User: The target is the S4 RNA-binding domain of tyrosine--tRNA ligase from Clostridium beijerinckii.

Its sequence is: LPILDVMASTKIIPSKKEGRRLIEQGGLSINGVKVEGVNRILTEEDFQDGAVLIKRGKKNYNKIE

The starting minibinder is: SLSSSDKLFALLQKVVELADKGSSDDKILDIVKELMKPAKTLKQAITYGNVILDVLDDFGYSKKLKKEVKKIKDKAIKRFQ

Predicted structure:
């Protein structure tokens, strides 16, 4: 699943448009690795003991399970 | 009761809270030592170690503290050699 679809559906971001802006600004990371484009797909390998770590800016952290 | 990911995430949130408050190097280091204990896999140890280092950069902590945290990360990683 595309990362922005998952983040919007789980309410981590208010909309995919806001998520795109965050990516363009370099403010989104998955498991400590910056997301470079809107086409980033979550895969089974992203899950670490059943969870994916999301960083939005310097203070906002979420898990996707 | 709590999964390793739950424990790691809770401790990461505490590190972020302490960093946001400008806490001392010693307080940060104490929590980081506790944070790396529940890591069950190489991937978790690498991910959380690297994210902690990013947090310390974001909040302007010294290279000295980051070096100590990297030592803790590297030690935790060796458990999975």

Where do they meet?

Model: The site spans target strands carrying L53, K55, Y61 and K63, and loops carrying Q48, D49, K58 and K59. Binder helices 1 and 3 lie against it. All structures and binding effects here are computed, with no experimental test behind them.

User: What does A39P/K43A do?

Model: It is predicted to strengthen binding slightly and becomes the baseline, the design that replacements build on. In helix 3, alanine 43 rests against target Q48 as lysine did. Loop position 39 has no lasting target contact either way, so the contacts leave the gain unexplained.

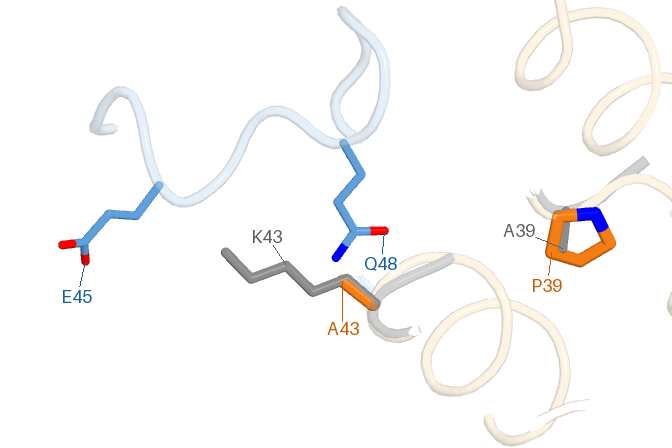
A39P/K43A with target E45 and Q48, showing old side chains in gray, new ones in orange and target residues in blue. These views use one predicted model apiece and draw its polar contacts as dashes; a bond that most other predictions lack is treated as absent in the text.

User: And F9Q/L12W, in helix 1?

Model: Predicted binding weakens, so the baseline stays. Binder F9 lies against target L53, Y61, N62 and K63, whereas glutamine packs only against Y61 and hydrogen-bonds to Y61 and K63. Tryptophan 12 reaches more of the target than leucine, but perhaps cannot make up for the missing phenyl ring.

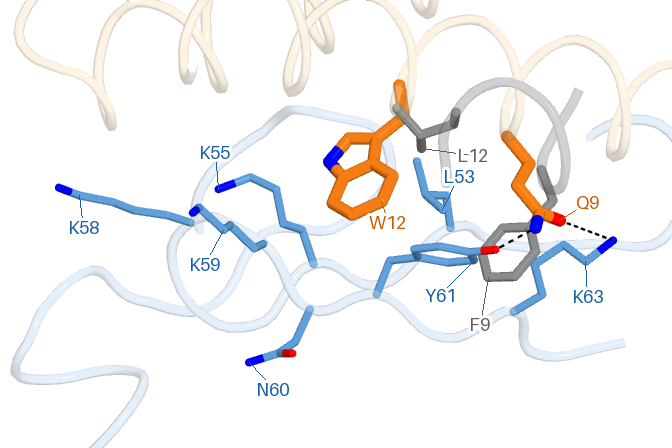
F9Q/L12W with target L53, K55, K58, K59, N60, Y61 and K63.

User: What about F9Y/V16W/A43T/V55W?

Model: This mutant is predicted to weaken binding greatly and is dropped. It has no reliable bound arrangement. Binder F9, V16 and V55 all sit near target Y61, so larger side chains may crowd that patch.

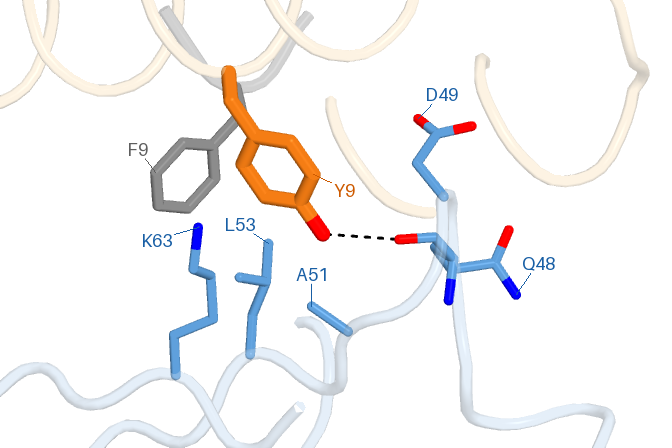
F9Y, with the old binder overlaid on the new pose, beside target Q48, D49, A51, L53 and K63.

User: How does D20Y/Y48L fare?

Model: Modelled binding is far weaker, and the baseline stands. Tyrosine cannot reproduce binder D20's salt bridge to target K59, and leucine removes the helix 3 ring that meets target L53. Either loss could matter, but the mutant's placement is too uncertain to tell.

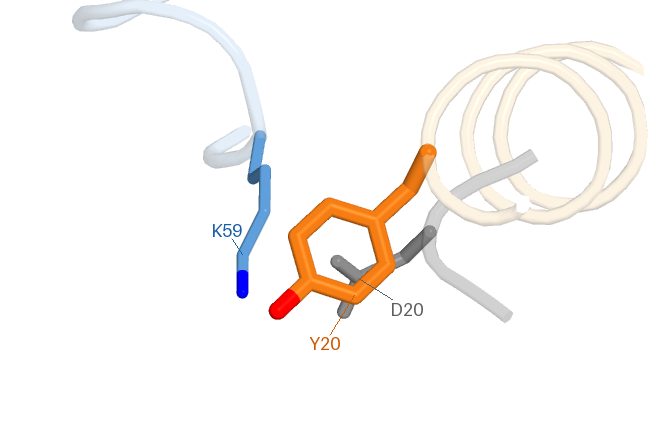
D20Y with target K59.

User: And S4R/D6W/D20K/T47S?

Model: A large predicted loss of binding rules it out. The binder gives up the acids that pair with target K63 and K59, and lysine 20 may repel the latter. Serine also trims binder T47, which touches target N31 and hydrogen-bonds to Q48. No trustworthy pose shows the new contacts.

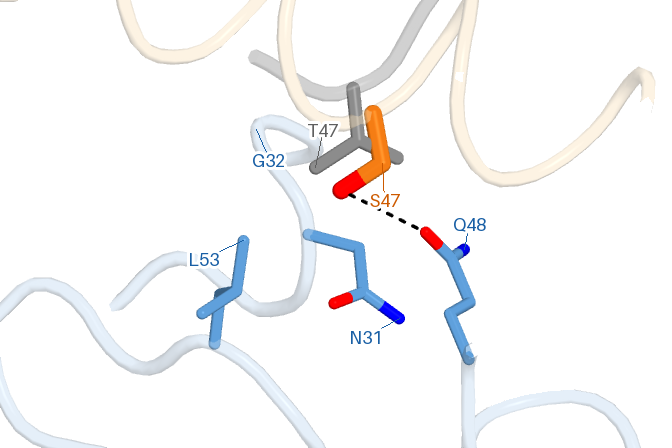
T47S with target N31, G32, Q48 and L53.

User: What happens with F9G/L12K/D20Y/D58W?

Model: Binding is predicted to weaken sharply, leaving the baseline in place. The mutant cannot be positioned reliably. It removes hydrophobic side chains covering target L53 and Y61, along with acids paired with target K59 and K55, so it probably loses both packing and electrostatic attraction.

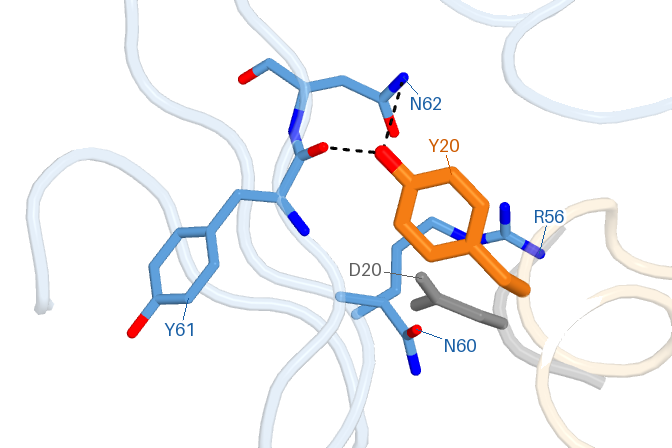
D20Y, with the old binder overlaid on the new pose, beside target R56, N60, Y61 and N62.

User: What about D6K/Y48V?

Model: It is predicted to weaken binding and is not kept. Lysine 6 loses the salt bridge to target K63, and valine 48 no longer reaches target L53. Binder L12 also leaves target L53 and Y61. Both charge reversal and lost bulk may contribute.

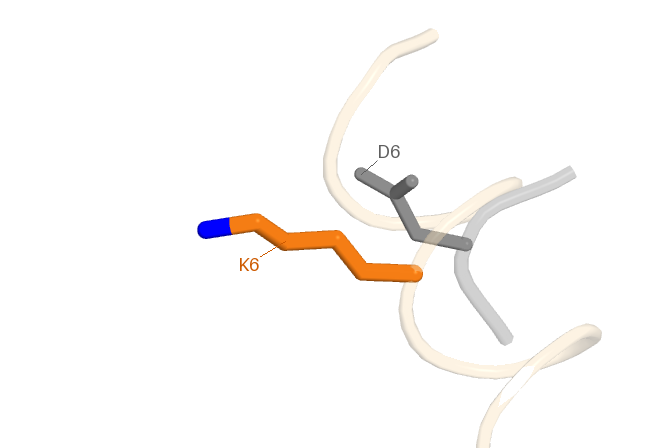
D6K, with the old binder overlaid on the new pose and no target residue near enough to draw.

User: And S4R/Y48M/V51Y/D58W?

Model: Expected binding falls steeply, so the baseline holds. Tryptophan removes the charge that pairs with target K55, and tyrosine may be too large where binder V51 meets target L53 and Y61. Without a dependable pose, these explanations remain tentative.

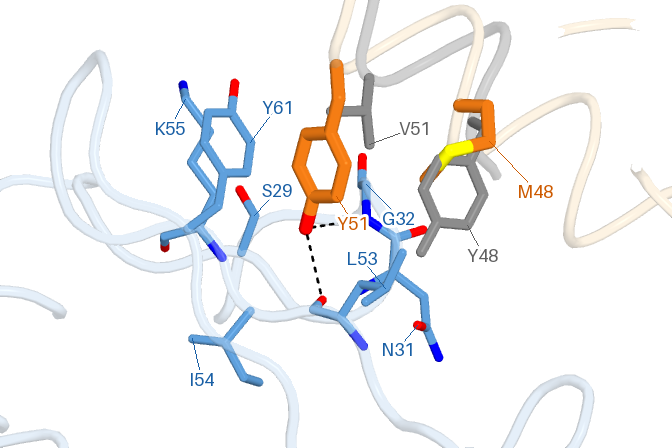
Y48M/V51Y with target S29, N31, G32, L53, I54, K55 and Y61.

User: How about D26K/Q44V/V51A/E68D?

Model: Predicted binding is essentially unchanged, and the baseline stays. In helix 3, alanine 51 trades valine's packing against target L53 and Y61 for a backbone hydrogen bond to Y61. Valine 44 settles against target Q48, which glutamine only grazed. Binder positions 26 and 68 stay out of contact.

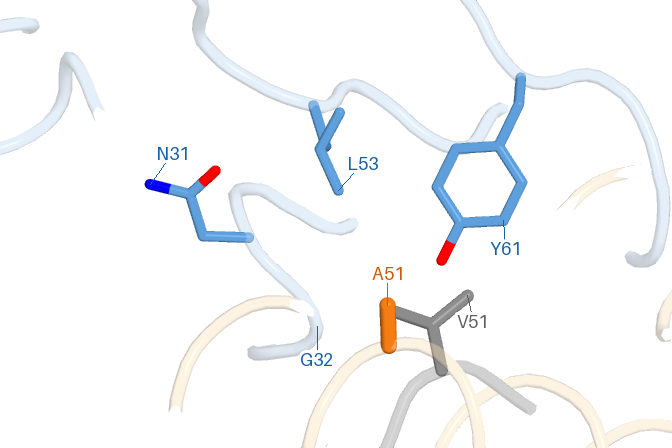
V51A with target N31, G32, L53 and Y61.

User: What does D6E/E68D do?

Model: It weakens predicted binding and is set aside. Glutamate keeps the charge at binder position 6, yet only brushes target K63 where aspartate forms a salt bridge. Since binder position 68, in helix 4, makes no lasting contact, side-chain length at 6 is the likelier cause.

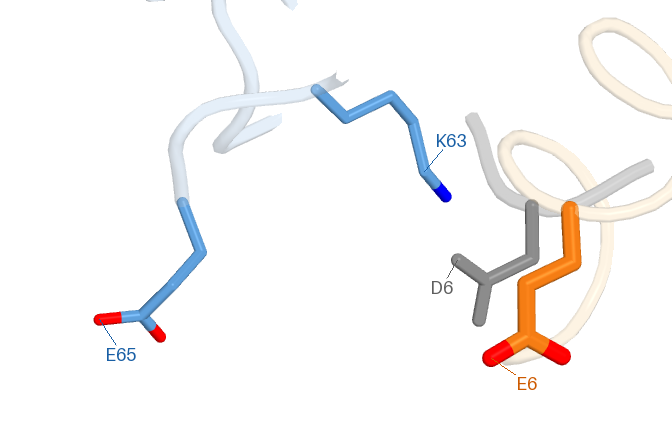
D6E with target K63 and E65.

User: And E17D/V51A?

Model: This pair is predicted to strengthen binding slightly and becomes the baseline. Alanine 51 again makes a backbone hydrogen bond to target Y61, while binder T47 gains packing against target Q48 and L53, and binder L12 loses L53. A smaller side chain may let helix 3 sit closer. Position 17, in helix 1, has no stable target contact, but neither replacement appears alone.

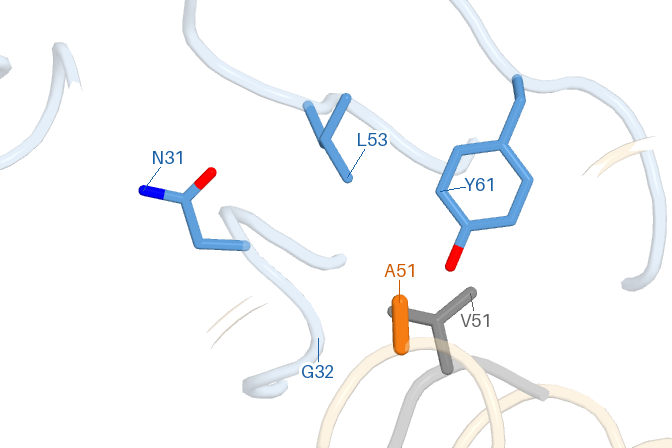
V51A beside target N31, G32, L53 and Y61.

User: What about F9Q/V16Y?

Model: Binding is predicted to weaken greatly, so neither is kept. Glutamine 9 retains packing against target L53 and Y61 but loses N62 and K63. Tyrosine 16 meets target K58 and K59, where valine met K59 and Y61. Poorer hydrophobic cover of the strands may explain the drop.

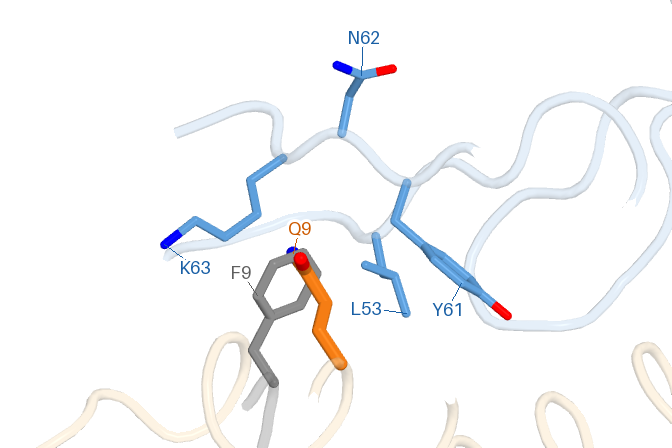
F9Q with target L53, Y61, N62 and K63.

User: How does M36P/P38L/D57K/I77V fare?

Model: It is predicted to strengthen binding and becomes the baseline. None of these positions, spread across helices 2, 3 and 4, holds a target contact before or after. Elsewhere, binder K40 gains a salt bridge to target D49, and binder L12 regains target L53. The effect seems indirect, perhaps through reshaping of the loop after helix 2.

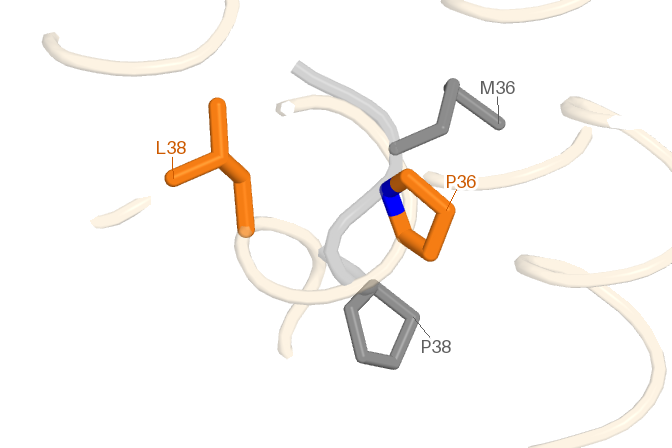
M36P/P38L, with the old binder overlaid on the new pose and no target residue near enough to draw.

User: And F9I/Q13E?

Model: The prediction is weaker binding, and the baseline remains. Isoleucine 9 keeps target L53 and K63 but loses Y61 and N62, while binder position 13 skims Y61 either way. A branched hydrophobic side chain apparently spans this patch less well than a flat ring.

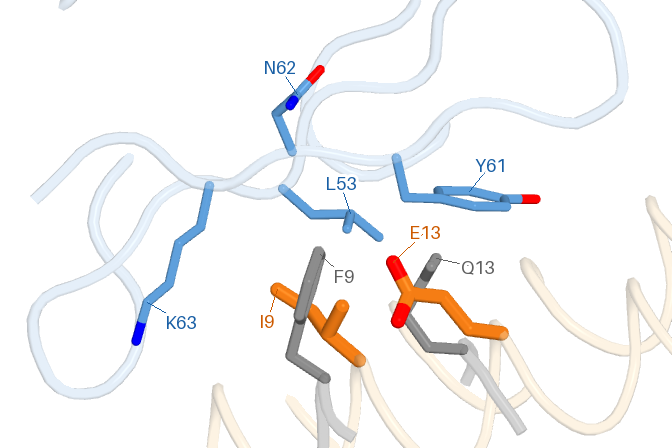
F9I/Q13E with target L53, Y61, N62 and K63.

User: Which design is best overall?

Model: The one carrying E17D/M36P/P38L/A39P/K43A/V51A/D57K/I77V, which has a confidently modelled interface and is predicted to bind far more strongly than the start.

Its sequence is: SLSSSDKLFALLQKVVDLADKGSSDDKILDIVKELPKLPKTLAQAITYGNAILDVLKDFGYSKKLKKEVKKIKDKAVKRFQ

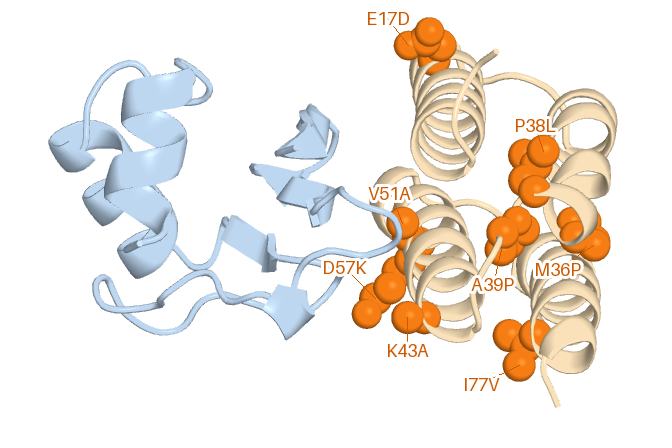
The final complex, with the target pale blue, the binder pale orange and side chains that differ from the start as orange spheres.

User: What does this target want from a binder?

Model: The predictions favor a hydrophobic center, with binder F9, L12, V16, Y48 and V55 covering target L53 and Y61, and a small residue at binder position 51. Around it, binder aspartates 6, 20 and 58 pair with target K63, K59 and K55, respectively. Binder K40 pairs with target D49, binder T47 hydrogen-bonds to target Q48, and binder F59 lies against target K58 and K59.

They disfavor replacing binder F9 or Y48, removing those acids, lengthening D6, or placing bulky aromatics at 12, 16, 51 or 55. Because every mutant combines replacements, each single-position preference is an inference.